Notes on a nanobody against a Bacteroidota alpha/beta hydrolase

The target is an alpha/beta hydrolase from Bacteroidota, possibly a single domain of it. The site is a largely helical surface bordered by loops and strands.

Target sequence: MKIIQHPSGDDFIAEIIGEGLIIQSEEEAKNLLMTIRFEGSDRLILYQKNITADFFDLSTKLAGNVLQHFSNFRAQLAIVGSFENIVSQSLQDFIYESNKGKRVYFAESLDEALKALS

Starting binder, a 123-residue nanobody: QVQLVESGGGLAQAGGSLRLSCAASGRTGDIEASAWFRQPPGKEREFVAAGYWSRGITYYADSVKGRFTISRDNAKNTVYLQMNSLKPEDTAVYYCAARLPPQGGRLVGPLYWGQGTQVTVSS

Folding the sequences together gives this model.
């Protein structure tokens, strides 16, 4: 796992680069958040390919639990991936509302994610 | 510059205890935060504990809460990890890290890492 620091405002946005699944559980997401906060940021970019598919199945409650931890620490998350062809209506609605708010931003490119977290 | 040297690792049995030390040398009076990370065999390095000394705040990974305690002896420039109720899953190389305050208008201060100390917990 590699962390790329993108200068932004008073600190940086942390882009997480790695092979395979980095986030497989609520605990792993919390541990990564604590790591980034120790390094001096509360703004995180993850790639969809590095997150367990269970996150994107809202019935598992993994997304809600992970995002509650980010909210508790006043931290921001953007997820870079492909979200155009989502079959689940509940996930489509969740993404749509999330991108209007400040909880989590679903982006289709790194540049879009960086703008959303700026 | 800050140099960090971990010590106190070794072999322990399940249910036992170990105390890791992280001695800092060099320009150490400015350390604002310290942390412990670990790398289990065949796994990525993971967060264990952090202390934010000026704020008096500590954080722990869920897997170690209630068993591990991070602390600092400021007079000795040493950070500790007290590890109680050890489990085989605690087997890893343990690294300490320290963050200094930002200087010269920089947004984030420099981060220093130790070389690591091996902890092995047998059943």
């Amino acid at each position: 796992m590699k962390i790329i620091q993108h200068p932004s405002g008073d600190d940086f946005i942390a882009e997480i680069i790695g092979e395979g699944l980095i986030i497989q559980s609520e605990e792993e997401a919390k541990n990564l958040l604590m790591t980034i906060r120790f390094e001096g940021s509360d703004r995180l970019i993850l790639y969809q390919k590095n997150i367990t598919a269970d996150f994107f199945d809202l019935s598992t409650k993994l997304a809600g639990n992970v995002l509650q931890h980010f909210s508790n620490f006043r931290a921001q998350l953007a997820i870079v991936g492909s979200f155009e062809n989502i079959v689940s209506q509940s996930l489509q609605d969740f993404i749509y509302e999330s991108n209007k708010g400040k909880r989590v931003y679903f982006a289709e490119s790194l540049d879009e994610a960086l703008k959303a977290l700026s | 510059q800050v140099q960090l040297v971990e010590s106190g690792g070794g072999l322990a049995q399940a249910g036992g205890s170990l105390r890791l030390s992280c001695a800092a040398s060099g320009r150490t009076g400015d350390i604002e935060a310290s942390a412990w990370f670990r790398q289990p065999p065949g796994k990525e390095r993971e967060f264990v504990a952090a202390g934010y000394w000026s704020r008096g705040i500590t954080y722990y990974a869920d897997s170690v809460k209630g068993r591990f305690t991070i602390s600092r002896d400021n007079a000795k420039n040493t950070v500790y990890l007290q590890m109680n109720s050890l489990k085989p899953e605690d087997t890893a190389v343990y690294y300490c890290a320290a963050r200094l305050p930002p200087q010269g208008g920089r947004l984030v201060g420099p981060l220093y890492w130790g070389q690591g100390t091996q902890v092995t917990v047998s059943s």

Numbering is sequential along each chain, not by an antibody scheme. All structures and binding changes here are computed, not measured.

At the start, target Phe38 lies among binder Ala33, Ala35, Phe37, Tyr52, Ala97 and Leu111. Binder Phe47 and Tyr59 cover target Met34, and binder Asp62 forms a salt bridge with target Lys30. Each design is built on and compared with the best so far, called the parent.

Design 1 swaps Ser34 to Leu in CDR1 and Leu111 to Phe in CDR3. Ser34 grazes target Phe38, while Leu111 rests against Phe38 and Glu39. What follows for predicted binding is a large impairment. No reliable pose emerges, so crowding around Phe38 is only a guess. The parent stays.

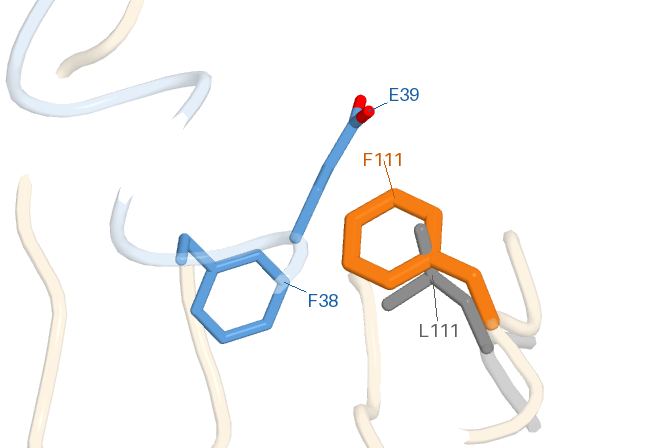
Leu111 to Phe on the parent's pose beside target Phe38 and Glu39, with the old side chain gray, the new orange and the target blue. Only one of the repeated predictions is pictured each time, with dashes for its possible hydrogen bonds; a bond that most other predictions lack is treated as absent in the text.

Design 2 swaps Leu111 to Ala, shortening the side chain that meets target Phe38 and Glu39. Owing to this swap, the modelled complex weakens. Ala111 hardly reaches Phe38, and binder Ser63 loses its backbone hydrogen bond to target Glu27. Lost packing, with nothing to compensate, probably contributes. The swap is dropped.

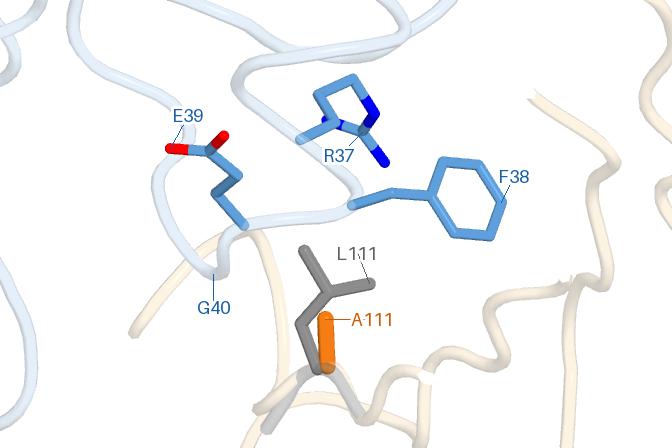
Leu111 to Ala, overlaid near target Arg37, Phe38, Glu39 and Gly40.

Design 3 swaps Ala35 to Ile in CDR1 and Ala98 to Trp in CDR3. Ala35 sits against target Phe38, which Ala98 only brushes. The pair classifies as strongly reducing predicted affinity. There is no trustworthy pose to inspect, though either larger residue might overfill the space around Phe38. Neither is kept.

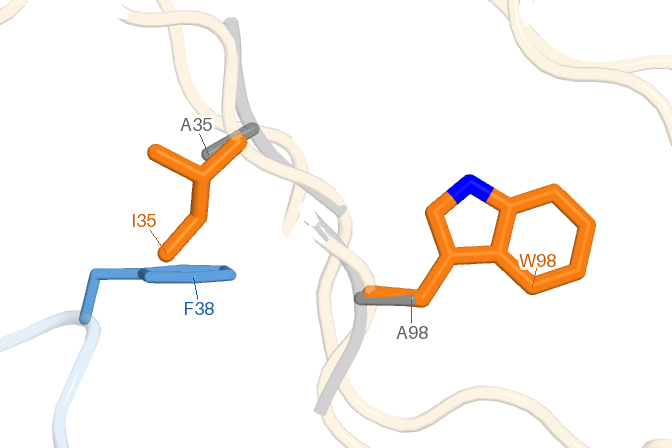
Ala35 to Ile and Ala98 to Trp on the parent's pose beside target Phe38.

Design 4 swaps Leu107 to Arg in CDR3, where the leucine lies against target Asp10 and Asp11. The predicted binding verdict is favorable. Arg107 forms a salt bridge with Asp11 and a backbone-to-backbone hydrogen bond with Asp10, while binder Arg45 gains a salt bridge to target Glu39. A long, positive hydrogen-bond donor likely suits this acidic patch better than a hydrocarbon does. This becomes the parent.

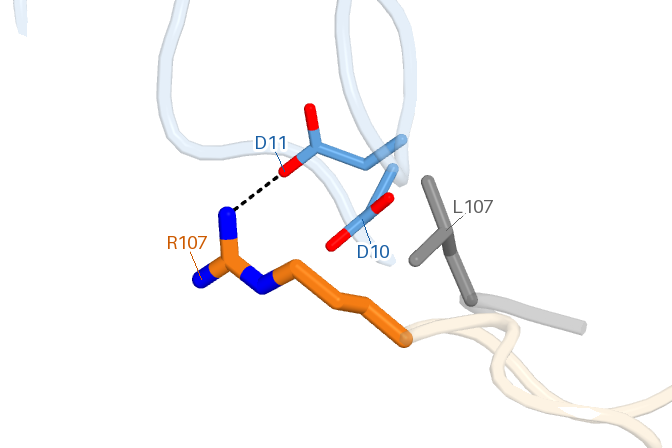
Leu107 to Arg, overlaid beside target Asp10 and Asp11.

Design 5 swaps Ala50 to Met in CDR2, with Arg99 to Lys and Leu111 to Ala in CDR3. Ala50 scarcely reaches target Phe38, Arg99 touches it and hydrogen-bonds to its backbone, and Leu111 contacts Phe38 and Glu39. Were the binder to take on these swaps, the expected result would be improved binding.

Met50 spans target Phe38 and Phe73. Lys99 and Ala111 both contact Phe38, although the lysine sits near the like charge of target Arg37. Methionine may fill a hydrophobic gap and offset the cost that Ala111 carries alone, but its effect is not isolated. All three carry forward.

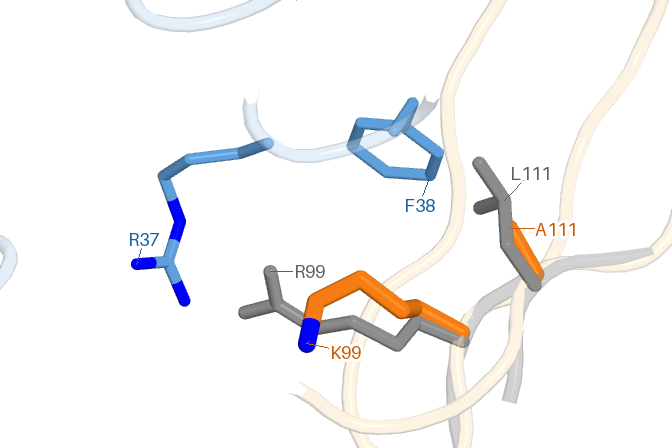
Arg99 to Lys and Leu111 to Ala, overlaid near target Arg37 and Phe38.

Design 6 swaps Ser34 to Ile and, in CDR3, Arg106 to Asp. Ser34 has no lasting target contact, while Arg106 lies against target Asp10 and Asp11 and hydrogen-bonds to the Asp10 backbone. A large impairment of computed binding follows. Neither new residue holds a target contact. Asp106 may be repelled by the acidic patch, or Ile34 may disturb the binder's own packing. The parent stays.

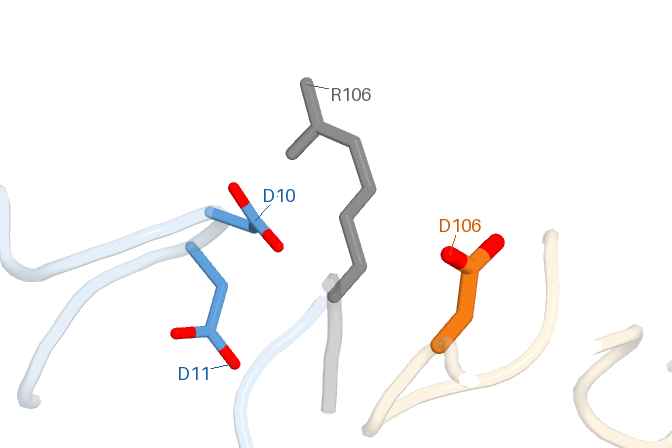
Arg106 to Asp beside target Asp10 and Asp11.

Design 7 swaps Ala33 to Ser in CDR1 and Pro101 to Arg in CDR3. Ala33 now only skims target Phe38, and Pro101 makes no consistent contact. Owing to the pair, the predicted complex strengthens. Ser33 hydrogen-bonds to target Arg37, which also gains a salt bridge from binder Glu32, while Arg101 stays unengaged. The polar contacts may explain the gain, though an effect of Arg101 on loop shape is also possible. Both are kept.

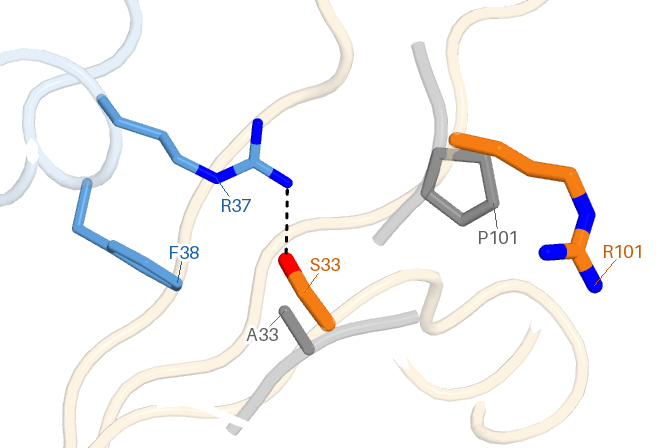
Ala33 to Ser and Pro101 to Arg, with target Arg37 and Phe38.

Design 8 swaps Arg106, which leans on target Asp10, to Gln. The prediction classifies it as roughly affinity-neutral. Gln106 only grazes Asp10, suggesting that the positive charge here adds little. The parent is unchanged.

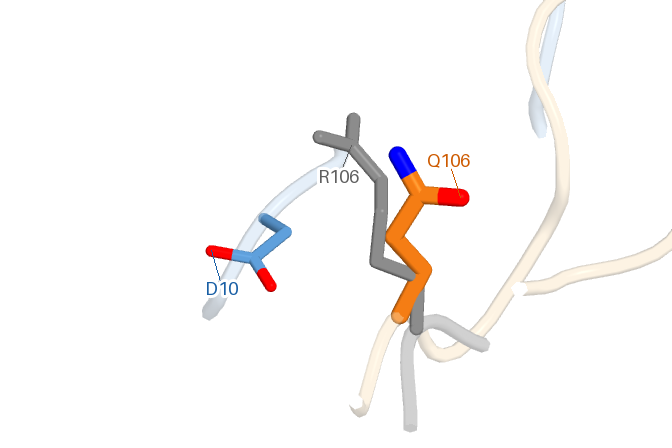
Arg106 to Gln beside target Asp10.

Design 9 swaps Arg107 to Lys. In this parent the arginine forms a salt bridge with target Asp42, lies against Arg43 and hydrogen-bonds to Gln76. The computed binding verdict is unfavorable. Lys107 keeps no stable target contact, so charge alone seems insufficient without arginine's reach and broad hydrogen-bonding group. Arg107 stays.

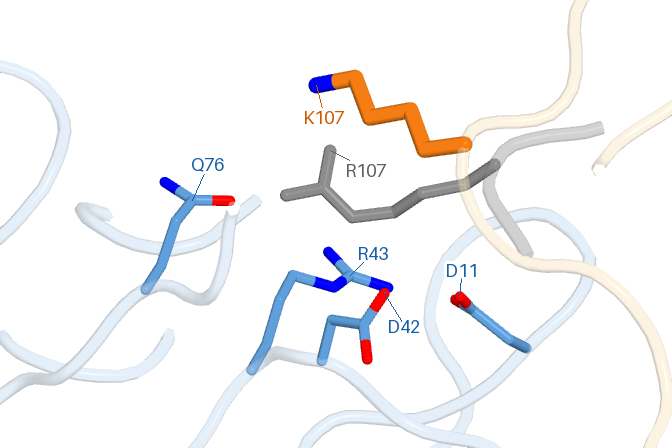
Arg107 to Lys among target Asp11, Asp42, Arg43 and Gln76.

Design 10 swaps Ala98 to Glu and Lys99 to Trp. Ala98 brushes target Phe38, and Lys99 rests on Arg37 and Phe38. With both swaps, the expected result is a large loss of binding. Trp99 keeps those neighbors and hydrogen-bonds to the Arg37 backbone, but Glu98 holds no contact, and binder Ala35 and Phe37 come away from target Phe38. Added bulk or charge probably distorts the central packing. Both are dropped.

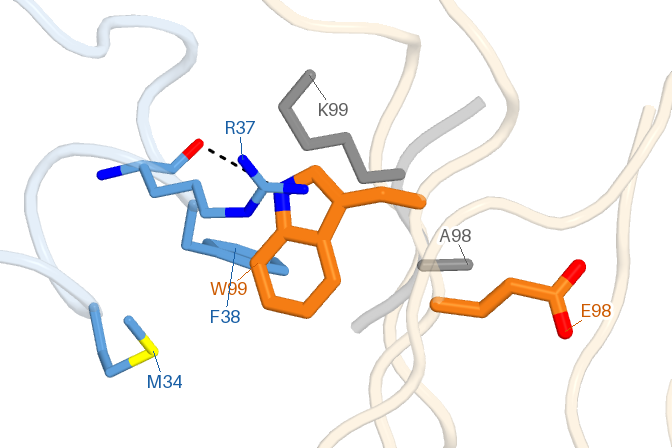
Lys99 to Trp and Ala98 to Glu near target Met34, Arg37 and Phe38.

Design 11 swaps Thr58 to Pro in CDR2 and Arg106 to Gln. Thr58 has no regular target partner, and Arg106 touches target Asp10. What follows for predicted binding is enhancement. Pro58 also lacks a partner, and Gln106 skims Asp10 and Asp11. The backbones of binder Gly105 and Arg107 gain hydrogen bonds to those aspartates, while binder Glu32 and Ser33 lose their links to target Arg37.

Since Gln106 alone is about neutral, the gain seems to need Pro58. It may act through binder shape, but no contact of its own explains it. This becomes the parent.

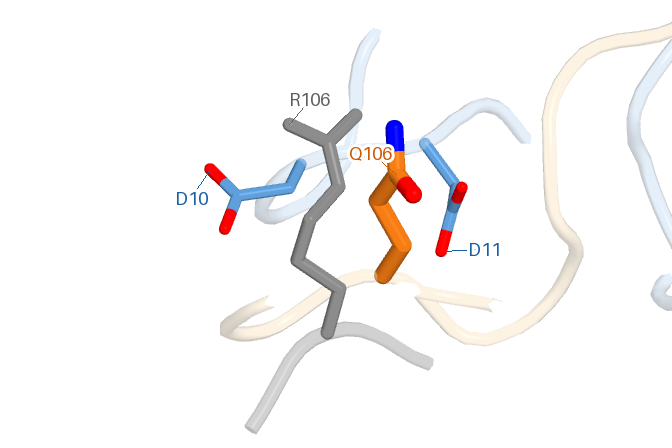
Arg106 to Gln beside target Asp10 and Asp11.

Design 12 swaps Arg107 to Thr. The arginine now lies along target Asp11, Asp42 and Arg43, with a salt bridge to Asp42. Owing to the swap, the modelled complex weakens. Thr107 keeps the backbone hydrogen bond to Asp11 and hydrogen-bonds to Asp42, which apparently cannot replace the salt bridge and packing. The parent stays.

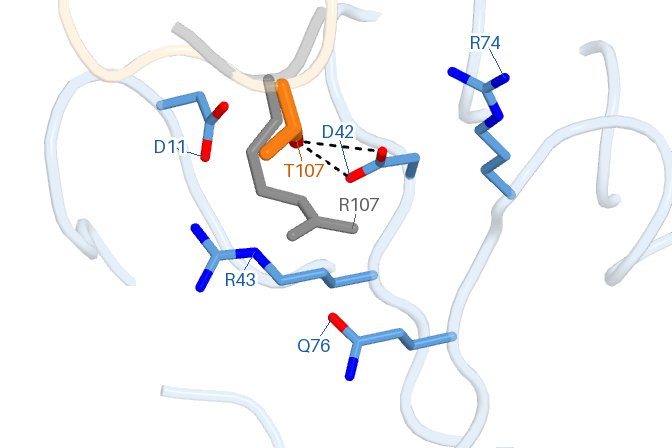
Arg107 to Thr among target Asp11, Asp42, Arg43, Arg74 and Gln76.

Design 13 swaps Tyr59 to Ile in CDR2 and Arg107 to Leu. Tyr59 contacts target Lys30, Met34, His69 and Phe73, hydrogen-bonding to His69, while Arg107 pairs with target Asp42. The design classifies as sharply lowering predicted affinity. Ile59 retains only Phe73, and Leu107 hardly meets Asp42. Both losses plausibly matter, in unknown proportions. Neither swap is kept.

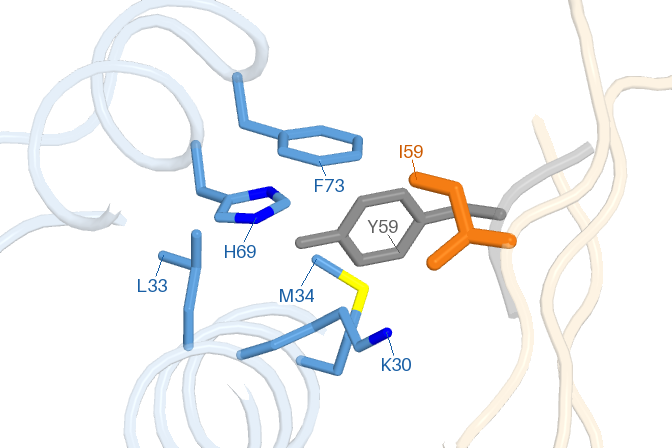
Tyr59 to Ile near target Lys30, Met34, His69 and Phe73.

Design 14 swaps Lys99 to Arg and Arg107 to Leu, restoring their starting identities. Lys99 touches target Arg37 and Phe38, and Arg107 touches Asp11, Asp42 and Arg43. The modelled binding verdict is strongly unfavorable. Arg99 hydrogen-bonds to the Phe38 backbone, Leu107 settles on target Asp10 and Asp11, and binder Met50 leaves target Phe73. The lost Asp42 salt bridge is a likely cause, though Arg99 may contribute. The parent stays.

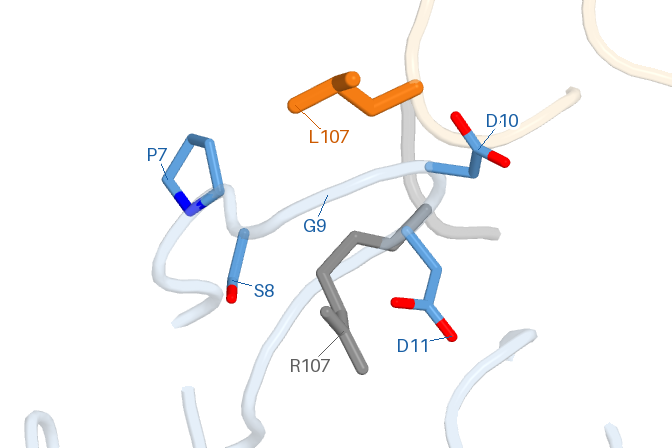
Arg107 to Leu, overlaid beside target Pro7 through Asp11.

Design 15 swaps Arg107 to Asp, reversing the charge that faces target Asp11 and Asp42. Were the binder to take this on, a large loss of binding would be expected. Asp107 has no persistent target contact, and binder Gly105 loses its hydrogen bond to target Asp10. Repulsion between carboxylates probably displaces the loop. The swap is dropped.

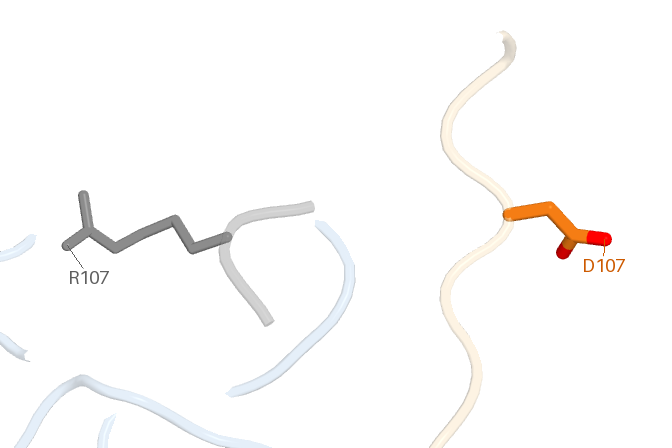
Arg107 to Asp in overlay, with no target residue near enough to draw.

Design 16 swaps Tyr59 to His, Gly105 to Glu and Arg107 to Phe. Tyr59 spans target Lys30, Met34, His69 and Phe73, while in CDR3 the Gly105 backbone bonds to target Asp10 and Arg107 pairs with Asp42. A severe impairment of predicted binding follows. His59 touches only Phe73, Phe107 only Asp42, and Glu105 nothing steadily. Reduced packing and added negative charge near the aspartates could both contribute. None is kept.

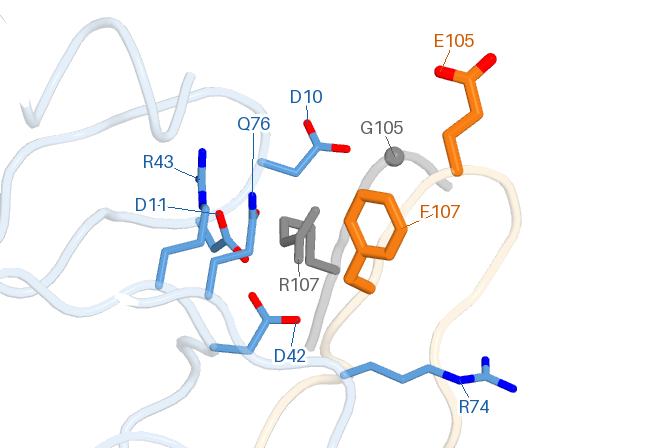
Arg107 to Phe and Gly105 to Glu near target Asp10, Asp11, Asp42 and Arg43.

Design 17 swaps Tyr59 to Phe, Lys99 to Tyr and Arg107 to Asn. Tyr59 bonds to target His69 and covers Met34, Lys99 meets target Arg37 and Phe38, and Arg107 pairs with target Asp42. Owing to these swaps, the computed complex weakens greatly. Phe59 holds target Lys30 and Phe73 but loses His69 and Met34, Tyr99 leaves Phe38, and Asn107 touches Asp42 without a salt bridge. The missing hydroxyl at 59 may matter, but the swaps cannot be separated. The parent stays.

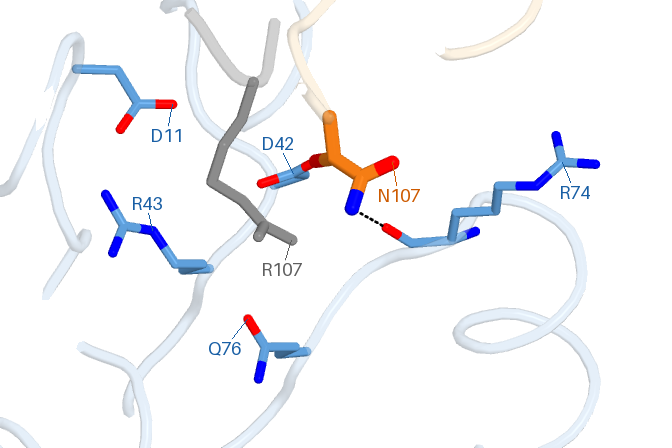
Arg107 to Asn among target Asp11, Asp42, Arg43, Arg74 and Gln76.

The best overall is design 11, predicted to bind far better than the start, with a confidently modelled interface. It carries Ala33 to Ser, Ala50 to Met, Thr58 to Pro, Arg99 to Lys, Pro101 to Arg, Arg106 to Gln, Leu107 to Arg and Leu111 to Ala.

Final sequence: QVQLVESGGGLAQAGGSLRLSCAASGRTGDIESSAWFRQPPGKEREFVAMGYWSRGIPYYADSVKGRFTISRDNAKNTVYLQMNSLKPEDTAVYYCAAKLRPQGGQRVGPAYWGQGTQVTVSS

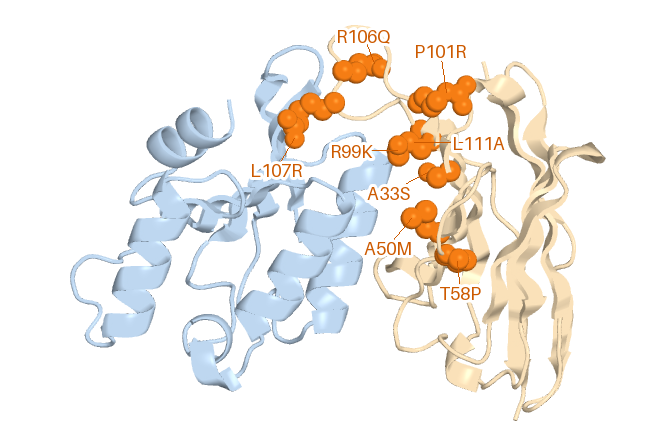
The final complex, with the target pale blue, the binder pale orange and side chains that differ from the start as orange spheres.

The predictions favor a binder that encloses target Phe38 without crowding it, using small Ala35 and Ala97, aromatic Phe37 and Trp113, and flexible Met50 and Lys99. Ala111 is accepted alongside Met50 and Lys99 but is unfavorable alone. Tyrosine appears to suit binder position 59, where it covers target Met34 and Phe73 and hydrogen-bonds to His69, although it is never replaced in isolation. Framework Arg45 and Asp62 add salt bridges to target Glu39 and Lys30.

The clearest predicted preference is for arginine at binder position 107, facing target Asp11 and Asp42. Leu, Lys, Thr and Asp each fare worse in direct comparisons, whereas neighboring position 106 tolerates glutamine. On weaker evidence from combined swaps, the predictions also favor avoiding acidic residues at binder positions 98, 105 and 106, larger side chains at 34, 35 and 98, and aromatic rings at 99.